# Reading a minibinder interface through its mutations

The target is a Frigidibacter protein of the polyketide cyclase / dehydrase and lipid transport family, possibly a single domain: MKFSTKEDIEAPVAFVFAELSDFDGFERAAMRRGATIKRLDRRTEPVAGMSWALEFRWRGRERKMVTDMTAYDPPQAMAFLAESAGFEMVLELSFLEMSRRRTRLAVELQIKPRTLASRIMLQSLKLGKAKLSRKFAARVRMAADEIEARHLKQQS

Our starting point is a 64-residue minibinder: MSPLEEVLKFDDEFDREEEEEAEEESSSSSSSSGSSFFRRSMSAAAQIFLWLIKFVATLEDAAQ

Backbone model:
């Protein structure tokens, strides 16, 4: 099952990429919410091969996930592979410089089942794919709006 | 509730939990009504990555 959206952002491509590659900010937000995050790699700078083991609570249950960064090509692209018990996720972000002050962010999410139960569940989800696609796009738009707001604030 | 409805509710539940987190952080002695100027949005990276992580956890629930 695949989700895709594109959002135009009134900010330079390097700024947009930096905001979305703020892994320290992501880790702090997750830990503030009670998550445990462990780096599984020993890299000291952002490169393909960075890996995280996450443990967190959601809907009253403990959850575990491993995420790998599979591509890191600033300021044009980054990609991730995440695994849970029943699903494999491929997340791809690409950044197109439309002008010196405008970036097109493309986000693609592919969800693959790892079990028969997960495959069956994804089939039932197809009936709501249009609604899920809109929720996905809205979440990316919210991130894009935050980036624009931060860029404008820096130009104060 | 169907698996689809469980998954579709996820986005509203995510927003509700995030609003509760913001209220807990601001529940100390400061009661000024100066609203959004001092509120912090979740960072762009966190908005995408935390949402995706919890989306997948919701899919796990629906698949059992």
């Amino acid at each position: 099952m695949k989700f895709s959206t594109k959002e135009d952002i009134e900010a330079p491509v390097a700024f947009v990429f930096a905001e979305l590659s703020d892994f320290d900010g992501f880790e702090r937000a997750a830990m503030r919410r009670g998550a445990t995050i462990k780096r599984l790699d020993r890299r000291t700078e952002p490169v393909a091969g960075m890996s995280w083991a996450l443990e967190f609570r959601w809907r009253g249950r403990e959850r575990k996930m491993v995420t790998d960064m599979t591509a890191y090509d600033p300021p044009q692209a980054m990609a991730f592979l995440a695994e849970s018990a029943g699903f494999e996720m491929v997340l791809e972000l690409s950044f197109l410089e439309m002008s010196r002050r405008r970036t097109r962010l493309a986000v693609e999410l592919q969800i693959k089942p790892r079990t028969l139960a997960s495959r069956i569940m994804l089939q039932s989800l197809k009936l709501g794919k249009a609604k899920l696609s809109r929720k996905f796009a809205a979440r990316v738009r919210m991130a894009a709006d935050e980036i624009e707001a931060r860029h404008l604030k820096q130009q104060s | 509730m169907s698996p689809l409805e469980e998954v579709l509710k996820f986005d509203d539940e995510f927003d509700r939990e995030e609003e509760e987190e913001a209220e807990e952080e601001s529940s100390s002695s400061s009661s000024s009504s100066g609203s959004s100027f001092f509120r912090r949005s979740m960072s762009a990276a966190a908005q995408i990555f935390l949402w995706l992580i919890k989306f997948v956890a919701t899919l796990e629930d629906a698949a059992q």

The binder's second helix lies along a hydrophobic surface that includes target F26, M65, F87 and L91. Its first helix, rich in acidic residues, meets target W58 and a basic rim including R33, R59 and R139. Every structure and outcome we discuss is computed, not measured.

## 1. F10N + E17S + S41Y + A63R

Binder F10 and E17 rest on target W58, S41 hydrogen-bonds to target E146, and A63 touches target F87 and M121. This variant is predicted to bind less tightly than the running best, our starting design. N10 and R63 find new partners, but S17 and Y41 hold nothing steadily, which may explain the loss.

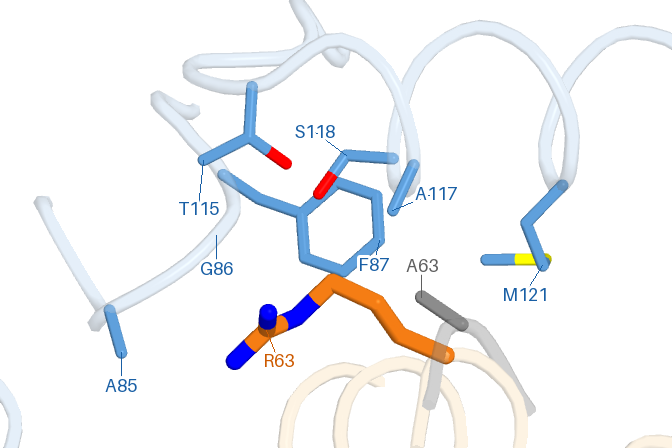
A63R near target F87, S118 and M121, with the old side chain gray, the new one orange and target residues blue. Each close-up shows one of several predicted models, with close polar atoms joined by dashes; the text goes by what most predictions agree on, which may be fewer bonds.

## 2. F10G + E18D + E21A + E60D

Binder F10 meets target W58, E18 and E21 meet target R33, and E60 grips the target's S84–F87 stretch. Following these mutations, the modelled complex shows impaired binding. All four side chains shrink and give up packing, a plausible shared cause, although D18 and D60 keep some polar bonds.

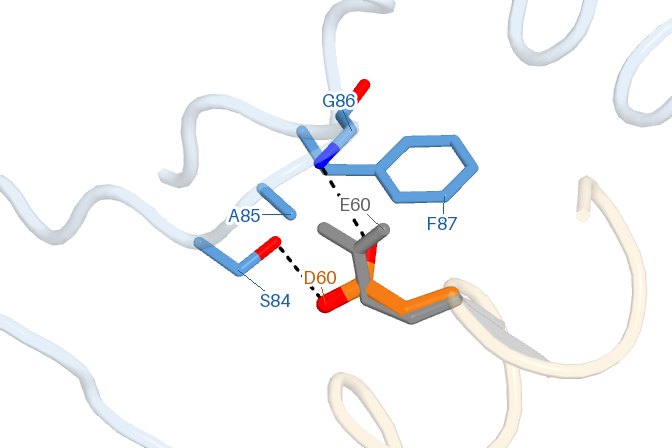
E60D beside target S84, A85, G86 and F87.

## 3. M42H

Binder M42, in the loop, only grazes target R33 and E146. The predicted effect on binding is neutral. Histidine settles against target E146 and adds a backbone hydrogen bond to R150, but packing lost elsewhere may offset this. We keep methionine.

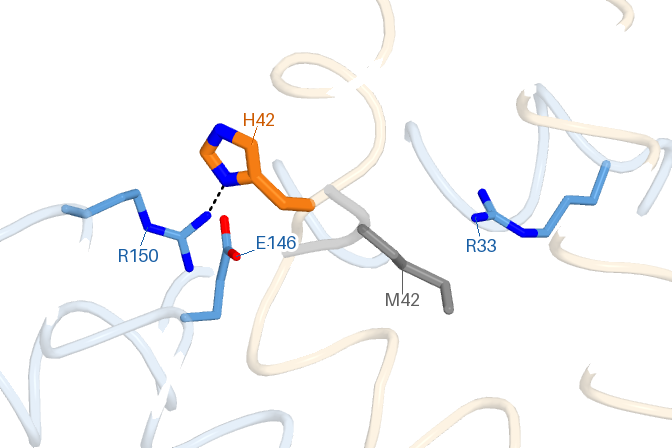
M42H with target R33, E146 and R150.

## 4. M42P + Q47R + K54N + T58V

Alongside loosely held M42, binder Q47 hydrogen-bonds to the backbone of target A143, while K54 and T58 engage target W58. Introduced together, these mutations give a severely compromised predicted affinity. R47 gains a salt bridge to target E146, but N54 nearly leaves the tryptophan and V58 cannot hydrogen-bond to it. That weakened hold is one suspect.

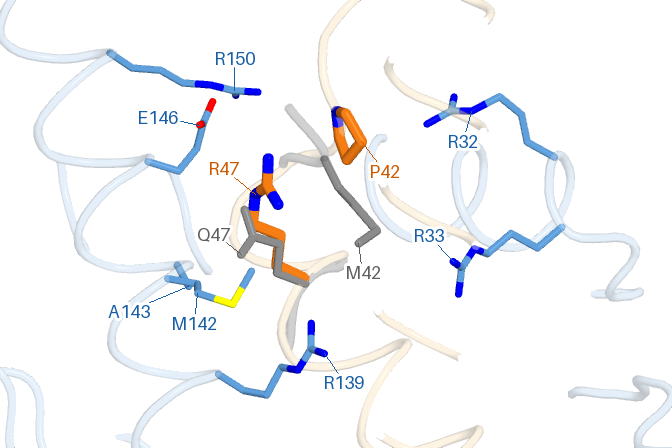
Q47R and M42P near target A143, E146 and R150.

## 5. L8F + F14G + E18K + L52I

Binder L8 touches target K131 and L132, F14 target R139, E18 target R33, and L52 target L91 and L109. These substitutions are predicted to be neutral for affinity, so none is kept. F8 spreads onto target L125 and G128, perhaps compensating as G14 and K18 release their arginines. I52 keeps leucine's partners.

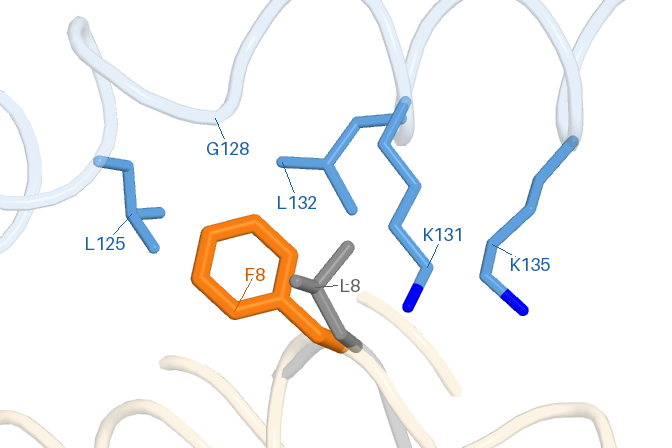
L8F among target L125, G128, K131, L132 and K135.

## 6. T58V

Binder T58 hydrogen-bonds to target W58. The prediction flags this variant as probably looser than the running best. Valine is about the same size and still contacts the ring, so the missing hydroxyl likely matters. The drop is smaller than in variant 4, suggesting that the other mutations there added to the cost.

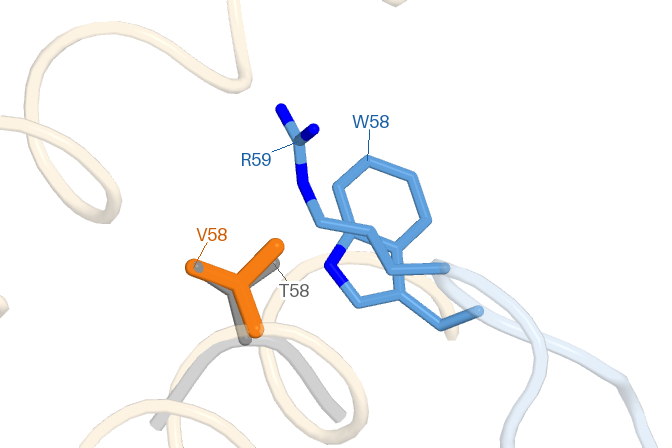
T58V beside target W58 and R59.

## 7. F49Y

Binder F49 sits among target F23, F26, F80 and L91. The tyrosine variant is predicted to bind about as tightly as the running best. It trades contact with target F23 for a hydrogen bond to the L20 backbone, apparently an even exchange. Phenylalanine stays.

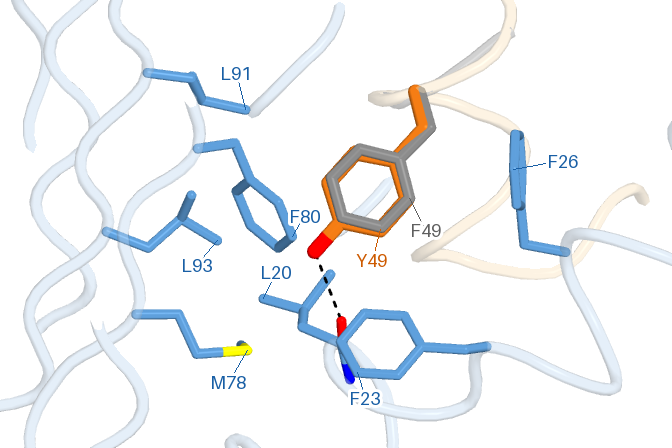
F49Y among target L20, F23, F26, F80 and L91.

## 8. L8R + E18L + F49Q + I53Y

Binder L8 and E18 lie on the basic rim, F49 in the aromatic cluster, and I53 against target F26, F56 and M65. The complex now shows impaired binding in the prediction. Y53 adds a hydrogen bond to target T67, but L18 loses its salt bridge, Q49 retains only target F26, and R8 lies against like-charged target K135. Any of these could contribute.

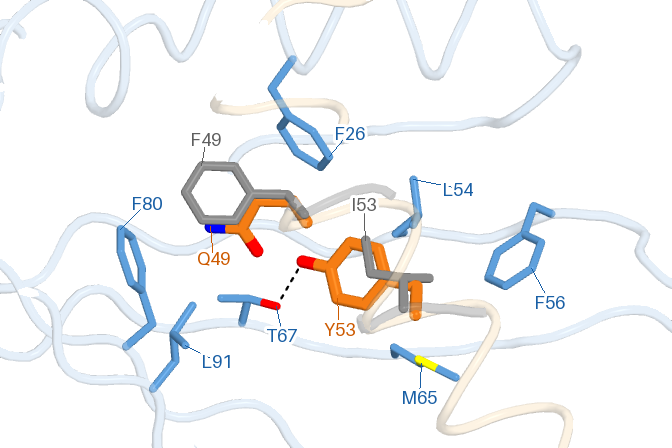
I53Y and F49Q near target F26, F56, M65 and T67.

## 9. L4I + D11E + E21K + A44F

Binder L4 touches target L125, L127 and G128, D11 pairs with target R139, E21 meets target R33, and A44 touches target A143 and I147. The computed effect is a reduction in binding. E11 keeps its salt bridge. Bulky F44 shifts toward target M142 and E146 while its neighbours lose contacts, so it may be displacing the helix. K21 also brings positive charge to target R33.

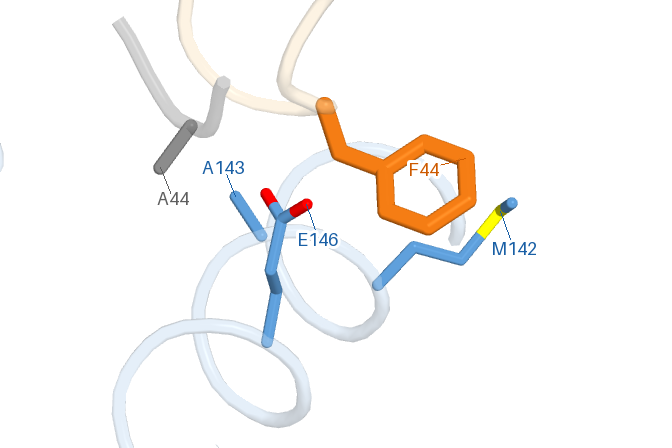
A44F near target M142, A143 and E146, with the old binder laid onto the new pose.

## 10. D11K + L52I + E60L + A63N

Binder D11 pairs with target R139, L52 and A63 make hydrophobic contacts, and E60 hydrogen-bonds to target S84 and the A85 and G86 backbone. Together, the mutations give a far poorer predicted affinity. I52 and N63 keep their partners, whereas K11 loses the salt bridge and L60 all those hydrogen bonds. Removing the two carboxylates is the likeliest cause.

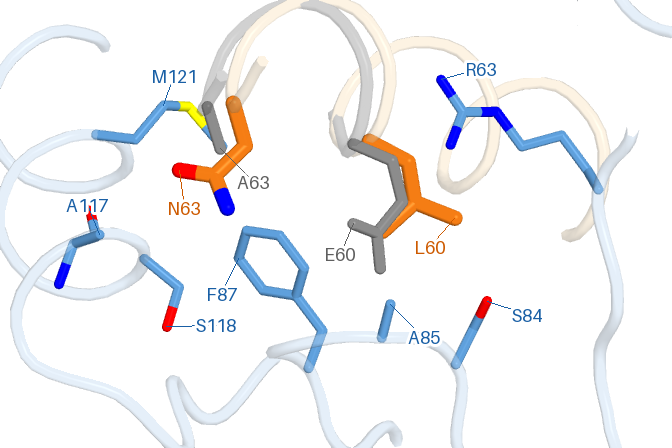
E60L and A63N near target S84, A85, F87 and M121.

## 11. E13T + F55I + V56I + E60L

Binder E13 engages target W58 and R59, F55 target L109 and I111, and V56 target M65 and M89. E60 holds the S84 loop. These substitutions sharply reduce predicted affinity. No reliable pose emerges, so we cannot read new contacts, although E60L again accompanies a large loss.

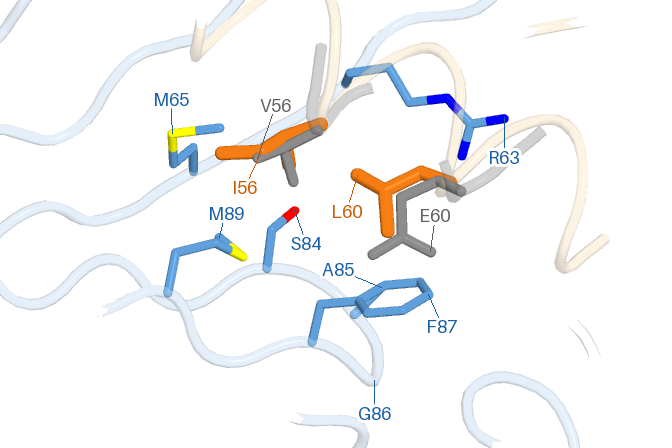
E60L and V56I with target M65, S84, F87 and M89.

## 12. L8W

Binder L8 lies against target K131 and L132. We flag this one as probably looser than the running best in the model. Tryptophan touches target G128 and L132 but leaves K131. Since phenylalanine was accommodated in variant 5, albeit with other changes, the larger ring may simply fit poorly.

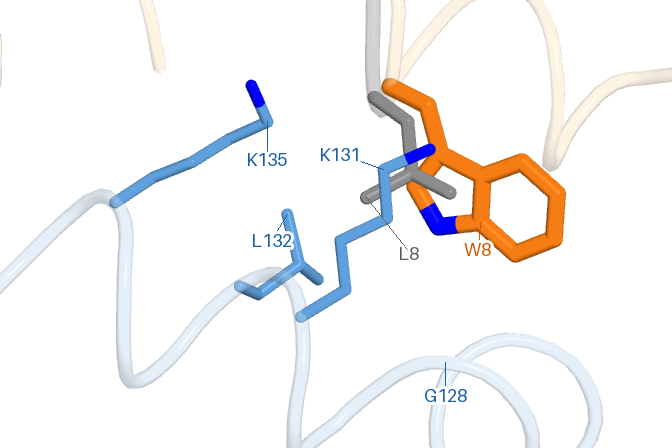
L8W beside target G128, K131, L132 and K135.

## 13. A45F

Binder A45, early in the second helix, touches only target L20. This variant is predicted to bind more tightly and becomes the running best. The new ring reaches target F23, F26 and F80 as well, apparently filling hydrophobic space that a methyl group leaves empty.

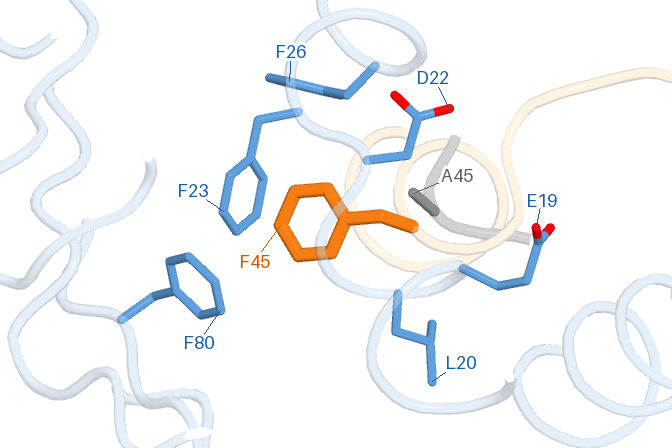
A45F among target L20, F23, F26 and F80.

## 14. L8I + E21P + E24Q + I48V

In the A45F design, binder L8 touches target K131, L132 and K135, E21 target R32 and R33, and I48 target V140 and A143. E24 has no steady partner. Following these mutations, modelled binding is impaired. I8 keeps its contacts, but shorter V48 hardly reaches the target. P21 loses a salt bridge to R32 and may also distort the helix.

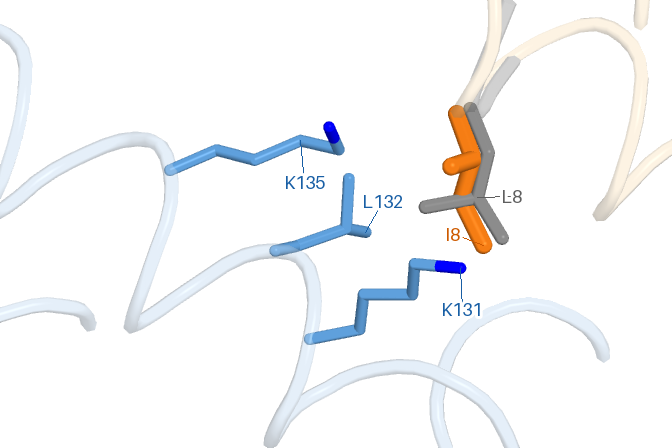
L8I beside target K131, L132 and K135.

## 15. T58D

We return to binder T58 and its hydrogen bond to target W58. The predicted effect is a large reduction in binding. Aspartate keeps that bond and even adds a salt bridge to target R59, so its own contacts don't explain the result. Perhaps a partly buried charge is costly here.

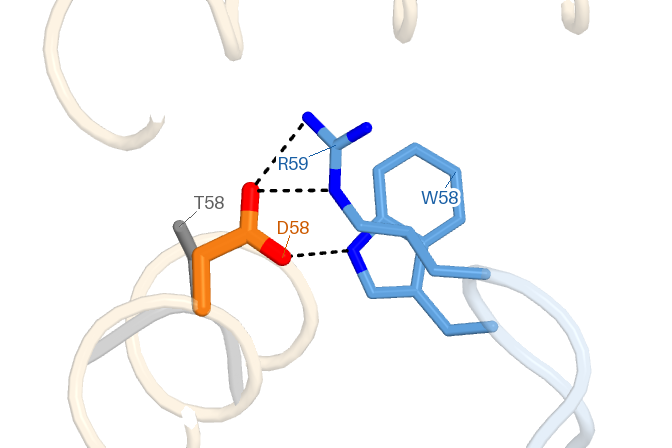
T58D beside target W58 and R59.

## 16. K9R + E17A + F49M + W51Y

Binder K9 brushes target R59, and E17 rests on target W58. F49 now touches target F26, T67, M89 and L91, and W51 target K135, F136 and R139. Introduced together, the mutations improve predicted affinity, and all four join the running best. Yet R9 holds nothing steadily, A17 keeps the tryptophan, M49 retains only F26, and Y51 only R139. The contacts don't explain the gain, though smaller side chains might ease crowding near binder F45.

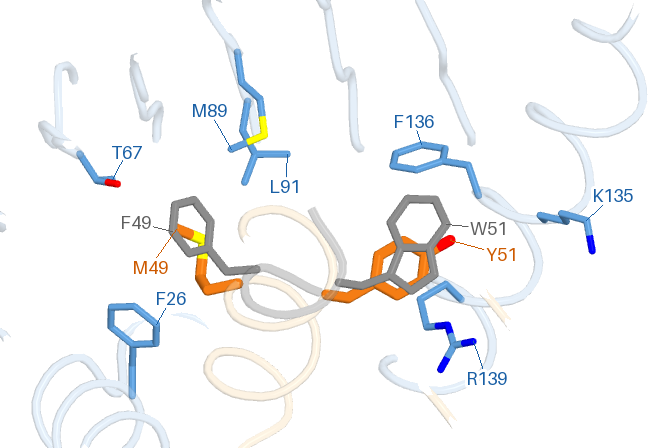
F49M and W51Y near target F26, L91, F136 and R139.

## 17. K54G

Binder K54 lies along target W58 and makes a backbone hydrogen bond to it. The substitution reduces predicted affinity. Glycine scarcely meets the ring, suggesting that lysine's aliphatic stem provides useful packing. Glycine may also loosen the helix.

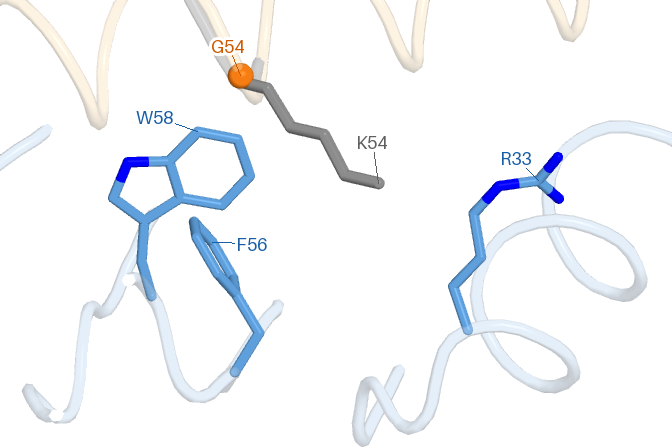
K54G near target R33, F56 and W58.

## 18. E21Q + F45N + L59R + E60D

Binder E21 touches target R33, F45 fills the aromatic cluster, L59 meets target F87, I111 and M121, and E60 holds the S84 loop. The prediction flags this variant as probably far looser, with no trustworthy pose. Putting polar side chains into two hydrophobic sites is a plausible cause, but we cannot separate the mutations.

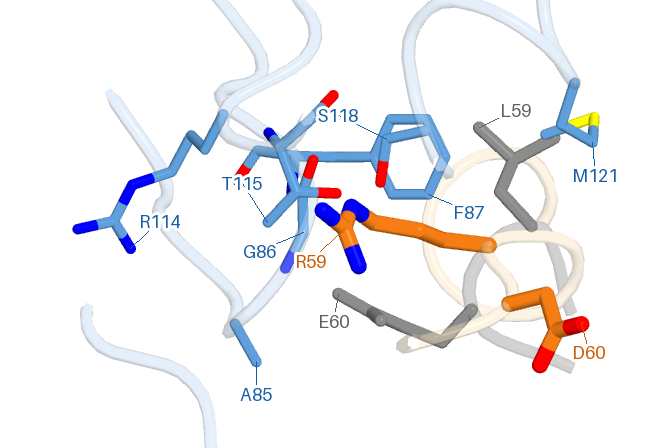
L59R and E60D near target G86, F87 and M121, with the variant laid onto the earlier design's pose.

## 19. F10Q + D15N + F37Y + Y51R

Binder F10 rests on target W58, D15 and Y51 engage target R139, and loop residue F37 has no steady partner. This variant is predicted to bind much less tightly than the running best. Q10 hydrogen-bonds to the tryptophan and Y37 stays free. N15 trades a salt bridge for a hydrogen bond just as R51 brings positive charge beside target R139, so repulsion probably contributes.

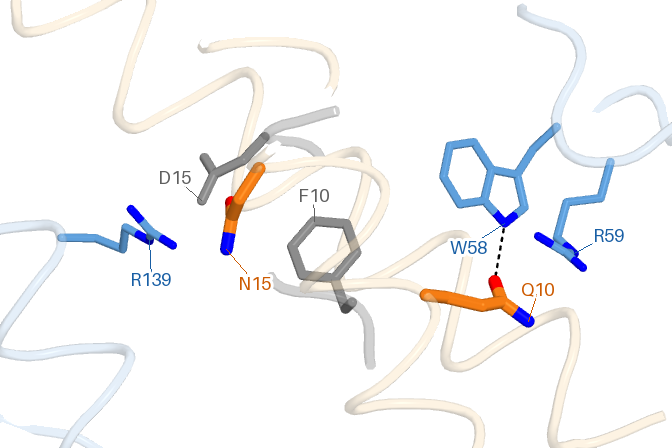
F10Q and D15N with target W58, R59 and R139.

## What this target wants

The best design is variant 16, carrying K9R + E17A + A45F + F49M + W51Y. It has a confidently modelled interface and is predicted to bind far better than the start: MSPLEEVLRFDDEFDRAEEEEAEEESSSSSSSSGSSFFRRSMSAFAQIMLYLIKFVATLEDAAQ

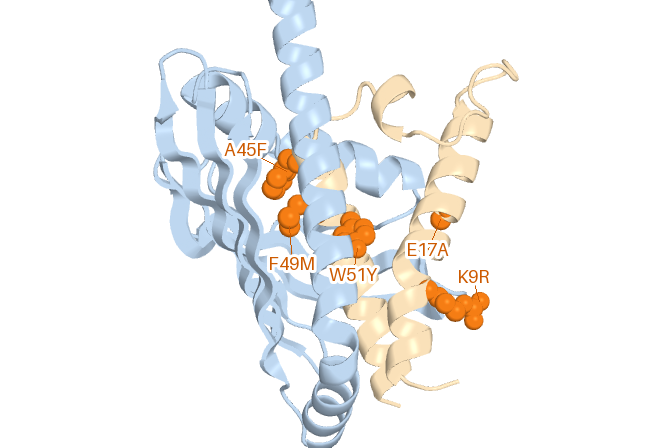
The final complex, target pale blue and binder pale orange, with side chains that differ from the start as orange spheres.

The predictions favor a hydrophobic second helix. Phenylalanine at binder position 45, against target L20, F23, F26 and F80, is the only gain traced to one mutation. Binder L52, I53, F55, V56 and L59 continue that face, while position 49 can accommodate phenylalanine, tyrosine or methionine, depending on context.

Around target W58, they favor lysine's long side chain at binder 54 and a small, neutral hydroxyl at 58. Glutamate at 60 suits the target's S84 loop, and acids at binder 11, 13, 15 and 61 complement the target's arginines, although none was tested alone.

They disfavor tryptophan at binder 8, glycine at 54, and valine or aspartate at 58. Less certainly, they warn against polar residues at 45 and 59 and positive charge facing target R139.